# Mutating a minibinder against ribosome-binding factor A

The target is ribosome-binding factor A from Thermoprotei, possibly a single domain of it.

Target sequence: MEKGILLNKLTRAEEALRKVVVPGYNIDVISSGIVSKLRISNDGRKLAVYLNFSSKEPACLFRRFISDTVWSTIAENIRDTLVNISLFDEVLVLDDSSESLLIQLE

Starting binder sequence: NVEIEEEEEDGAERIRIYEDEDGEIWIEMKFKPDNKLEFLKQMAKNLKREIRRLARSGGNEEEIEELMEIYREVKKMFEEQEEQQ

This is the structural model for those sequences.
């Protein structure tokens, strides 16, 4: 798939994620540093979303503080937002440091 | 994969090509968070609120102490990040 199309899909994914706020905060998941990066497959069908819980990032401390329910809500909001823009066949949510799956959608 | 190339210039390069362990090519977009200080500030506020709530309700002392430790780490990280800006 042409590189310009892939970059456009990434930009649209970024724009969508900047509308996902952290519950109880006035800050989106990208501006906060929770979502550190995106990767799109060369065929444009798969999107990987990376969450950064490195000890040097606020997200590590945030993860220690919030309940599993709040965490699940954040992860589901990320997943649902990316599914709703209908650009991808598969959305993966991964831990940036371990690359372990956190949530998988198809 | 560990293709750690490219010296990281100040926010200059946020698009990279990455090859995974199976040989699949991905295009990567990295983000530079622009509101980490406000996030830390709101965490400190929310931690204080939760600590006060638990203390007033006779909450678990171990839980309160754990939240106090996280609060101290949030303040420390805020100060460190503020010095870098």
């Amino acid at each position: 798939m042409e590189k310009g199309i892939l970059l456009n899909k990434l930009t649209r994914a970024e724009e969508a994620l900047r509308k996902v706020v952290v519950p109880g905060y006035n800050i989106d998941v990208i501006s906060s540093g929770i979502v550190s990066k995106l990767r799109i497959s060369n065929d444009g069908r798969k999107l990987a979303v990376y969450l950064n819980f490195s000890s040097k990032e606020p997200a590590c401390l945030f993860r220690r503080f919030i309940s599993d329910t709040v965490w699940s809500t954040i992860a589901e909001n990320i997943r649902d937002t990316l599914v709703n823009i209908s650009l991808f066949d598969e959305v993966l949510v991964l831990d940036d440091s371990s690359e372990s799956l956190l949530i998988q959608l198809e | 994969n560990v293709e750690i190339e490219e010296e990281e210039e100040d926010g200059a390069e946020r698009i990279r090509i990455y090859e995974d362990e199976d040989g699949e090519i991905w295009i990567e977009m990295k983000f530079k968070p622009d509101n980490k200080l406000e996030f830390l500030k709101q965490m400190a506020k929310n931690l204080k609120r939760e600590i006060r709530r638990l203390a007033r309700s006779g909450g678990n002392e171990e839980e309160i102490e754990e939240l106090m430790e996280i609060y101290r780490e949030v303040k420390k990280m805020f100060e460190e990040q503020e010095e870098q800006q």

Nothing here was measured in a lab: all structures and binding effects are computational predictions.

## Design 1: p.Trp26Thr, p.Phe31Gln, p.Met43Leu, p.Asn46His

If the binder takes on these four mutations, its complex with the target is predicted to form more readily. The pose shifts. On the binder's second strand, Trp26 lay against target Arg39, Ile40, Ser41 and Lys46, whereas the smaller Thr26 meets Lys37. Gln31 trades phenylalanine's broad contact for hydrogen bonds to the backbone of target Ser31 and Ser32.

On the first helix, Leu43 gives up target Pro58 but adds Leu61 and Phe65, a hydrophobic setting that suits leucine. His46 hydrogen-bonds to the backbone of target Gly24, where asparagine bonded to Tyr25. No single mutation can claim the gain, and all four enter the parent sequence.

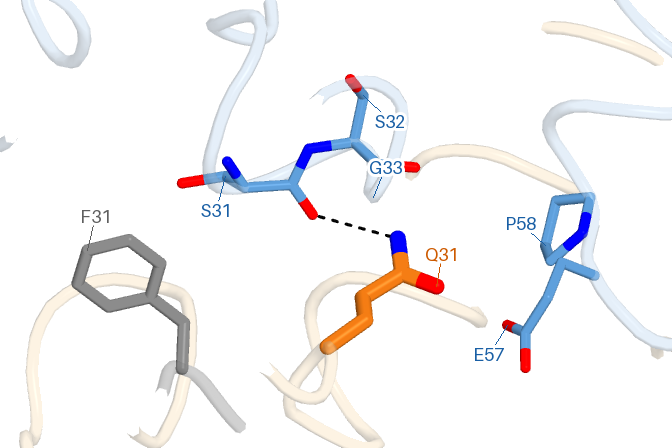
The p.Phe31Gln site near target Ser31, Ser32 and Gly33, with the old binder laid onto the new pose, the old side chain gray, the new one orange and target residues blue. These views use one predicted model apiece and draw its polar contacts as dashes; a bond that most other predictions lack is treated as absent in the text.

## Design 2: p.Asn35Ala, p.Leu67Tyr

With this pair, predicted affinity for the target improves. Asn35, on the binder's first helix, rested against target Ser31, which alanine only grazes. On the second helix, Tyr67 keeps leucine's contact with target Phe65, perhaps with a better fit between two aromatic rings. Elsewhere, binder Ala12 gains a backbone hydrogen bond to target Arg18 and a contact with Ile30. Both mutations are carried forward into the parent sequence.

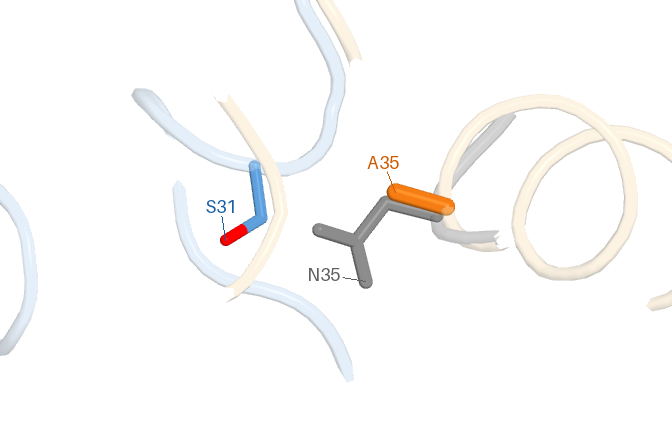
The p.Asn35Ala site beside target Ser31.

## Design 3: p.Leu40Met, p.Gln42Met

Given these two first-helix mutations, predicted binding drops sharply. Met40 touches target Pro58 just as leucine did. Met42 stays against target Tyr25 and Asn26 and adds Ile27, but cannot reproduce glutamine's hydrogen bond to the Asn26 backbone. That lost bond may matter, though the pair was only tried together. The parent sequence is unchanged.

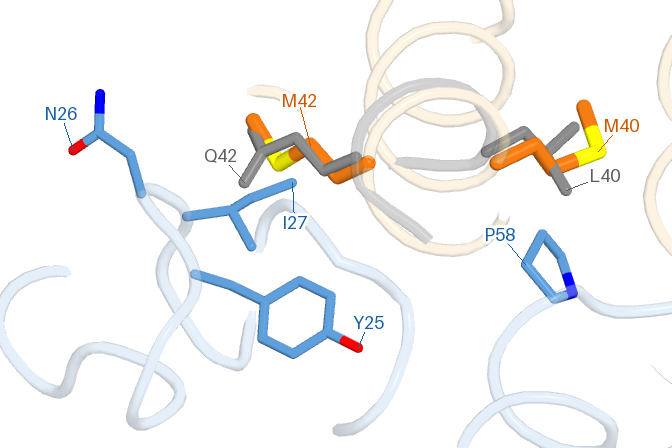
The p.Gln42Met and p.Leu40Met sites with target Tyr25, Asn26, Ile27 and Pro58.

## Design 4: p.Gln42Glu, p.Leu43Glu, p.Tyr67Ala, p.Glu69Ser

Under these mutations, computed affinity goes far down. Binder Glu42 loses the hydrogen bond to target Asn26, and Glu43 retains only Tyr25 from leucine's hydrophobic cluster. A carboxylate is probably a poor fit among those rings. Binder Ala67 still reaches target Phe65, while Ser69 loses a faint contact with Arg64. None is kept.

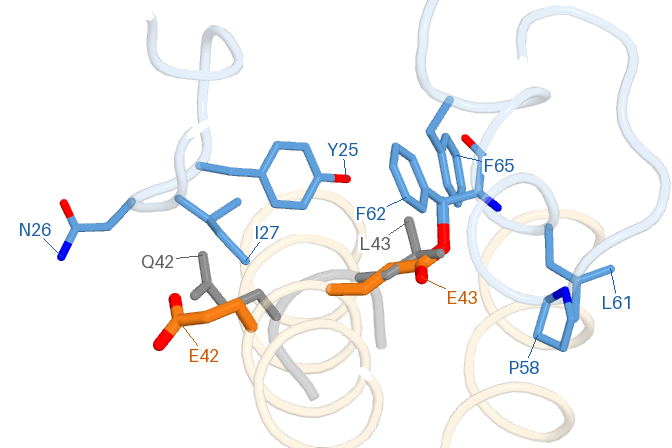
The p.Leu43Glu and p.Gln42Glu sites with target Tyr25, Asn26, Leu61, Phe62 and Phe65.

## Design 5: p.Glu9Gly, p.Ile25Trp, p.Ala35Ile, p.Tyr67Val

These mutations likely make a much looser binder than the parent sequence. Binder Ile25 nestled among target Lys3, Leu6, Leu7 and Leu10 while pairing its backbone with Ile40. Tryptophan, perhaps too bulky there, loses that pairing and lies by target Arg39, Lys46 and Leu92 in a shifted pose. Binder Gly9 forfeits a salt bridge to target Arg18 and Val67 leaves Phe65, although Ile35 gains contact with Ile27 and Ser32. The parent sequence stays.

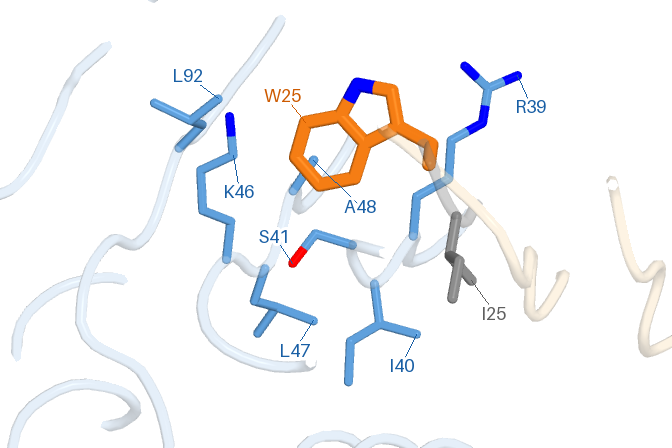
The p.Ile25Trp site near target Arg39, Ile40, Lys46 and Leu92, with the old binder laid onto the new pose.

## Design 6: p.Asp10Met, p.Glu19Arg, p.Leu40Met, p.Glu73Lys

With these mutations, the complex is expected to form far less readily. Binder Met10 preserves a backbone hydrogen bond to target Arg18, and Met40 still meets Pro58. The charge reversals remove two salt bridges, from binder position 19 to target Lys3 and from position 73 to target Arg64. Lys73 also loses target Leu61, possibly because the nearby arginine repels it. The set is discarded.

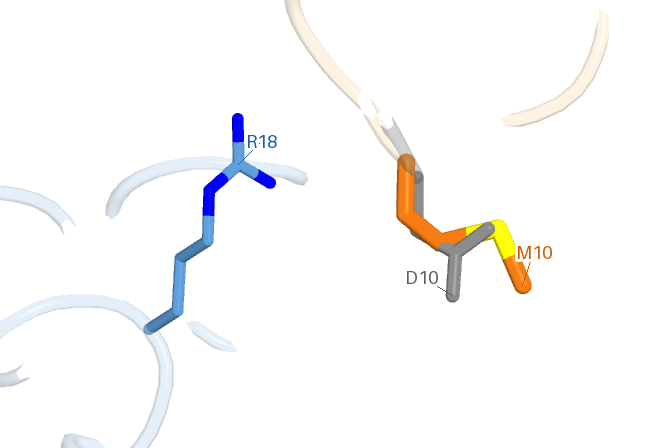
The p.Asp10Met site beside target Arg18.

## Design 7: p.Ala35Ile, p.Met77Glu

For this pair, predicted affinity is much worse. Binder Ile35 makes contact with target Ser31. On the second helix, Met77 covered target Glu57, Pro58 and Leu61, but glutamate finds no lasting partner, plausibly because this surface is both greasy and acidic. Binder Ala12 also loses its hold on target Arg18 and Ile30. Neither mutation is retained.

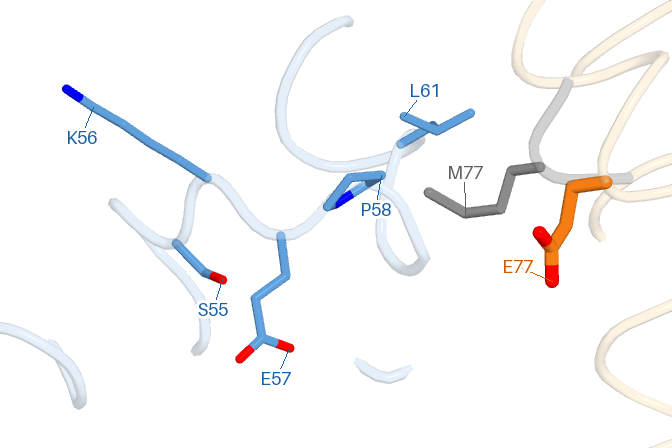
The p.Met77Glu site with target Glu57, Pro58 and Leu61.

## Design 8: p.Ile27Phe, p.Leu43Asp, p.Glu73Ala, p.Met77Arg

Modelled binding, given these four, falls steeply. Binder Phe27 keeps isoleucine's contacts with target Leu10 and Leu38 and adds Leu7 and Thr11. The helices, however, lose much of their grip: Asp43 holds only target Phe62, Ala73 contacts nothing steadily, and Arg77 merely brushes Pro58 and Ala59. All three abandon target Leu61, which may outweigh any benefit on the strand. The parent sequence stands.

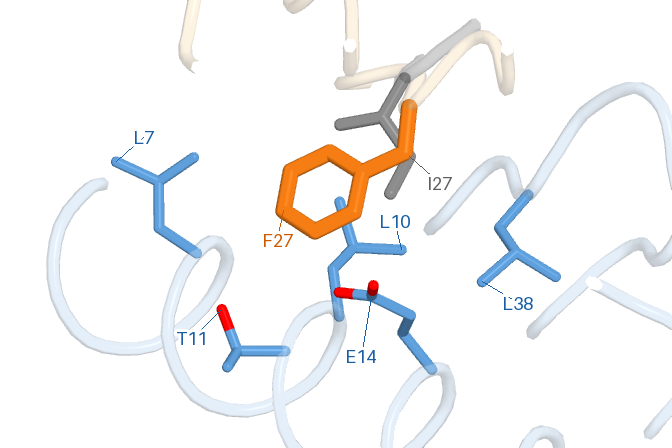
The p.Ile27Phe site with target Leu7, Leu10, Thr11 and Leu38.

## Design 9: p.Glu69Trp, p.Ile70Glu

Under these second-helix mutations, predicted affinity goes down a long way. Trp69 leans on target Arg64, which glutamate hardly reached. Glu70 loses isoleucine's contact with that arginine and puts a charge beside target Phe65, probably an unfavorable swap. Binder His46 also lets go of target Gly24. Both mutations are dropped.

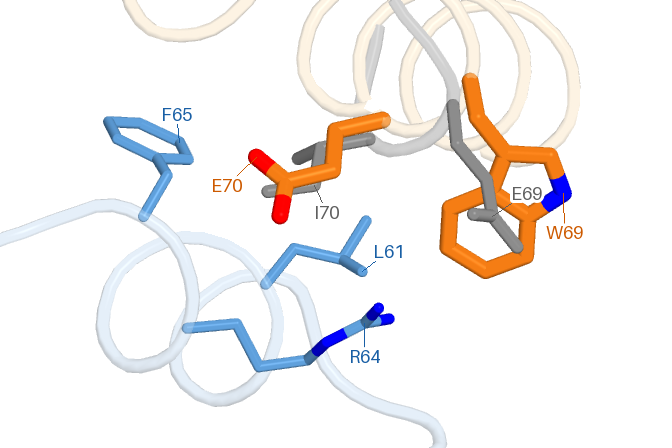
The p.Ile70Glu and p.Glu69Trp sites with target Leu61, Arg64 and Phe65.

## Design 10: p.Glu3Arg, p.Ala12Val, p.Ile17Phe, p.Glu50Leu

This set is predicted to make a looser binder than the parent sequence. On the first strand, Val12 retains target Ile30 but loses the backbone hydrogen bond to Arg18, perhaps because its branched side chain nudges the strand. The rest change little locally: binder position 3 remains off the interface, 17 still skims target Leu7, and 50 still meets target Phe65. None is adopted.

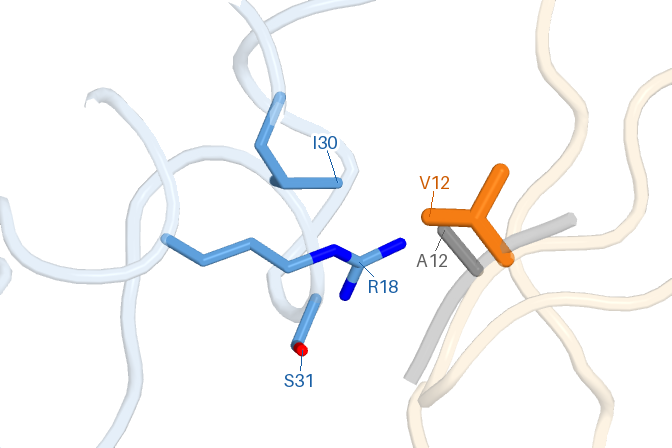
The p.Ala12Val site with target Arg18, Ile30 and Ser31.

## Design 11: p.Glu19Arg, p.Ile25Met

If the binder carries this pair, the complex is predicted to form about as readily. Binder Met25 reproduces isoleucine's contacts, including the backbone pairing with target Ile40, so a flexible aliphatic chain seems acceptable. Arg19 exchanges the salt bridge to target Lys3 for hydrogen bonds to Asn42 and the Met1 backbone. This suggests that p.Glu19Arg alone does not explain design 6. The parent sequence remains.

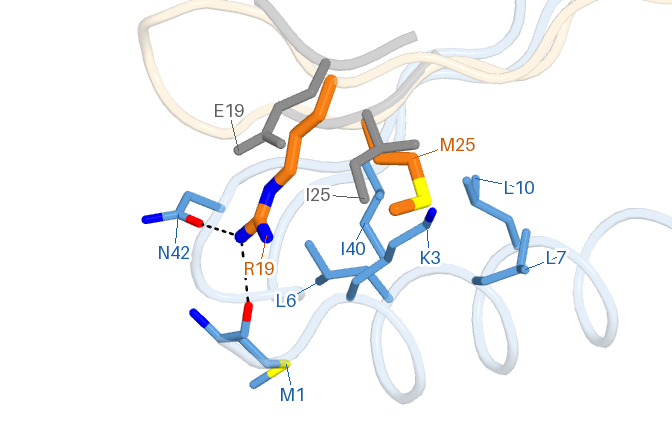
The p.Ile25Met and p.Glu19Arg sites with target Met1, Lys3, Leu6, Leu7, Leu10, Ile40 and Asn42.

## Design 12: p.Ala12Met, p.Met29Ile, p.Glu50Asp, p.Glu73Asn

With these four, computed affinity worsens greatly. On the second strand, Ile29 keeps target Ile30 and the backbone bond to Ser36, but lacks methionine's reach to Glu14, Lys37 and Leu38. Binder Met12 loses target Arg18 and Ile30, while the shortened Asp50 and Asn73 lose steady contact altogether. The losses are too widespread to blame on one mutation, and none is kept.

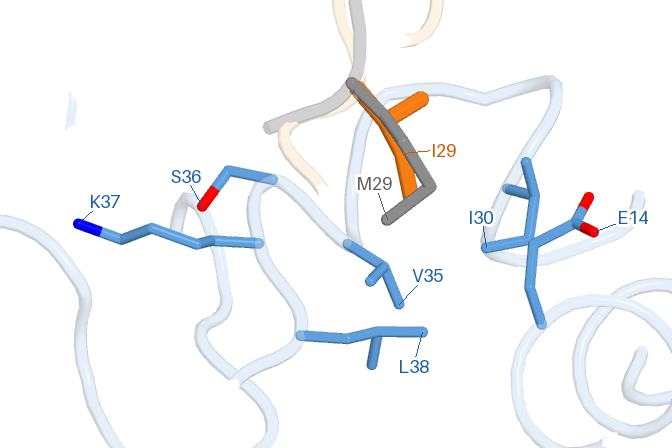
The p.Met29Ile site with target Glu14, Ile30, Ser36, Lys37 and Leu38.

## Design 13: p.Ile17Val, p.His46Asn

Given this pair, predicted binding stays roughly level. Binder Val17 is as marginal to target Leu7 as isoleucine was. Asn46, the starting residue, gives up target Phe65 but keeps the hydrogen bond to the Gly24 backbone and adds one to Tyr25. Either polar side chain appears to serve, and the parent sequence keeps its histidine and isoleucine.

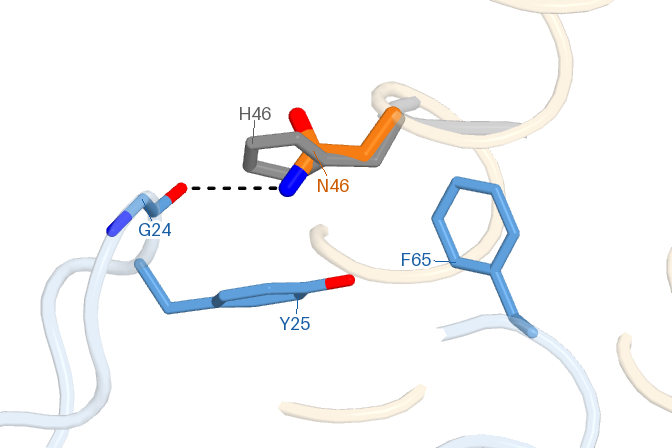
The p.His46Asn site with target Gly24, Tyr25 and Phe65.

## Design 14: p.Ala12Gly, p.Arg14Thr, p.Glu24Ile, p.Met29Phe

Under these mutations, expected affinity goes down sharply. Binder Phe29 preserves methionine's contacts and adds target Val35. But Gly12 comes away from the target, Thr14 loses arginine's bonds to target Thr11 and Glu14, and Ile24 cannot form a salt bridge with target Arg39. Removing these polar anchors may be the cost. The parent sequence carries on.

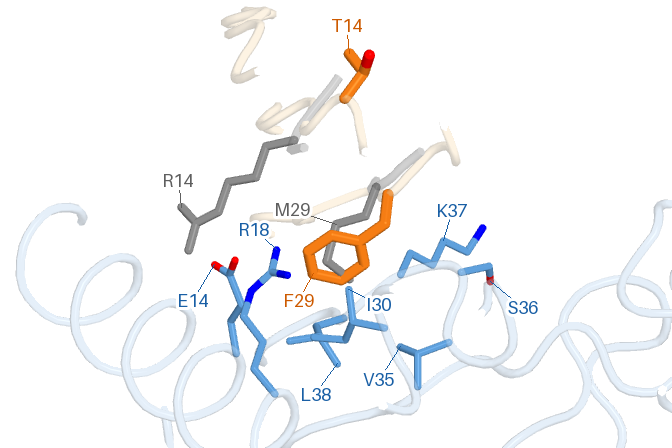
The p.Met29Phe and p.Arg14Thr sites with target Glu14, Ile30, Val35, Lys37 and Leu38.

## Design 15: p.Glu9Asp, p.Ile27Leu, p.Ala35Val, p.Phe39Val

These substitutions likely leave the binder far looser than the parent sequence. On the first helix, Phe39 spanned target Tyr25, Ile27, Ser32, Pro58 and Phe62. Valine reaches only the last two, probably leaving a gap. The shorter binder Asp9 loses the salt bridge to target Arg18, while Leu27 and Val35 behave much like their predecessors. All are set aside.

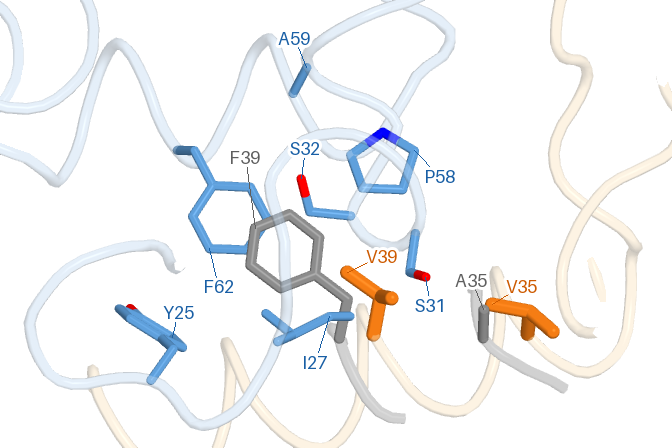
The p.Phe39Val and p.Ala35Val sites with target Tyr25, Ile27, Ser31, Ser32, Pro58 and Phe62.

## Design 16: p.Asp10Arg, p.Gly11Pro, p.Glu24Ile, p.Lys30Arg

With these mutations, the modelled complex forms much less readily. Binder Arg10 loses the backbone bond to target Arg18 and brings a like charge close to it, while Pro11 may stiffen the same loop. Binder Ile24 again forfeits the salt bridge to target Arg39, despite a new backbone bond to Asn42. Binder position 30 has no steady contact either way. The parent sequence is retained.

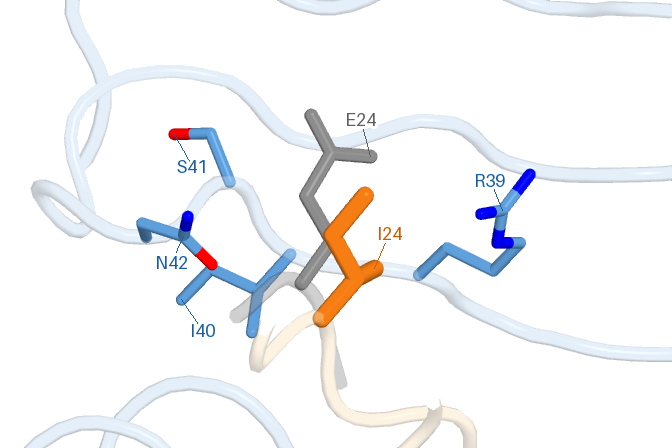
The p.Glu24Ile site with target Arg39, Ser41 and Asn42.

## Design 17: p.Asp10Asn, p.Glu28Asp, p.Glu69Asp, p.Glu73Leu

For this set, predicted affinity is about the same. Binder Asn10 keeps the backbone bond to target Arg18 and adds one to Ser31. Asp28 eases away from target Lys37, and Asp69 remains peripheral. Leu73 loses the salt bridge to target Arg64 but, unlike lysine, alanine or asparagine, stays against Leu61. That nonpolar contact may matter more than the charge. The parent sequence is unchanged.

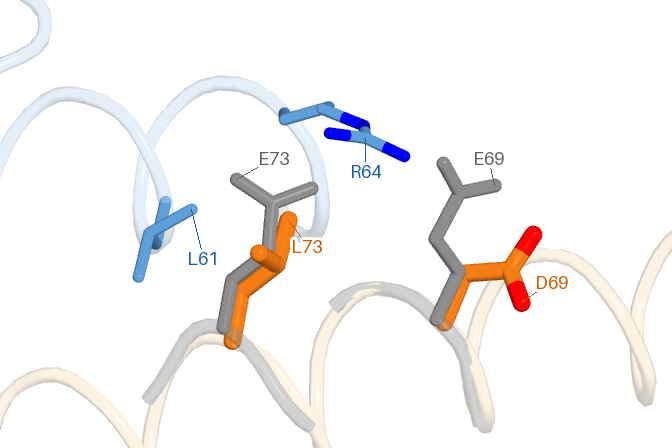
The p.Glu73Leu and p.Glu69Asp sites with target Leu61 and Arg64.

## The final binder

Design 2 is the best overall, with a confidently modelled interface and better predicted binding than the start. It carries p.Trp26Thr, p.Phe31Gln, p.Asn35Ala, p.Met43Leu, p.Asn46His and p.Leu67Tyr.

Final binder sequence: NVEIEEEEEDGAERIRIYEDEDGEITIEMKQKPDAKLEFLKQLAKHLKREIRRLARSGGNEEEIEEYMEIYREVKKMFEEQEEQQ

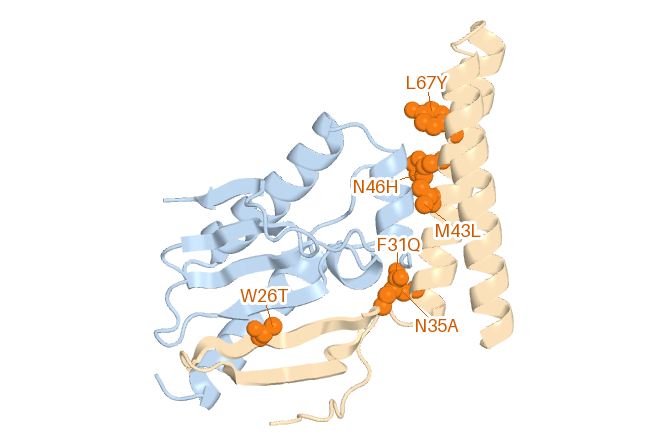
The whole final complex, with the target pale blue, the binder pale orange and side chains that differ from the start as orange spheres.

## What this target wants

Every design changes several residues, so these preferences are inferences. The predictions favor a binder strand that pairs with target Ser36, Leu38 and Ile40, with aliphatic side chains at binder positions 25 and 27 and a long hydrophobic one at 29. Isoleucine or methionine suits position 25, whereas tryptophan accompanies a shifted pose.

They also favor nonpolar cover for target Tyr25, Pro58, Leu61, Phe62 and Phe65, supplied by binder Phe39, Leu43, Tyr67, Ile70 and Met77. Binder position 73 seems to need a side chain that stays against target Leu61, whether glutamate or leucine.

Around the edges, the favored binder has Gln31, Gln42 and histidine or asparagine at 46 bonding to the target backbone. It keeps a small Ala12 beside target Arg18, and pairs its Glu9, Arg14 and Glu24 with target Arg18, Glu14 and Arg39, respectively. The predictions argue against charges at binder positions 43, 70 and 77, a small side chain at 39, and positive residues facing target Arg18 or Arg64.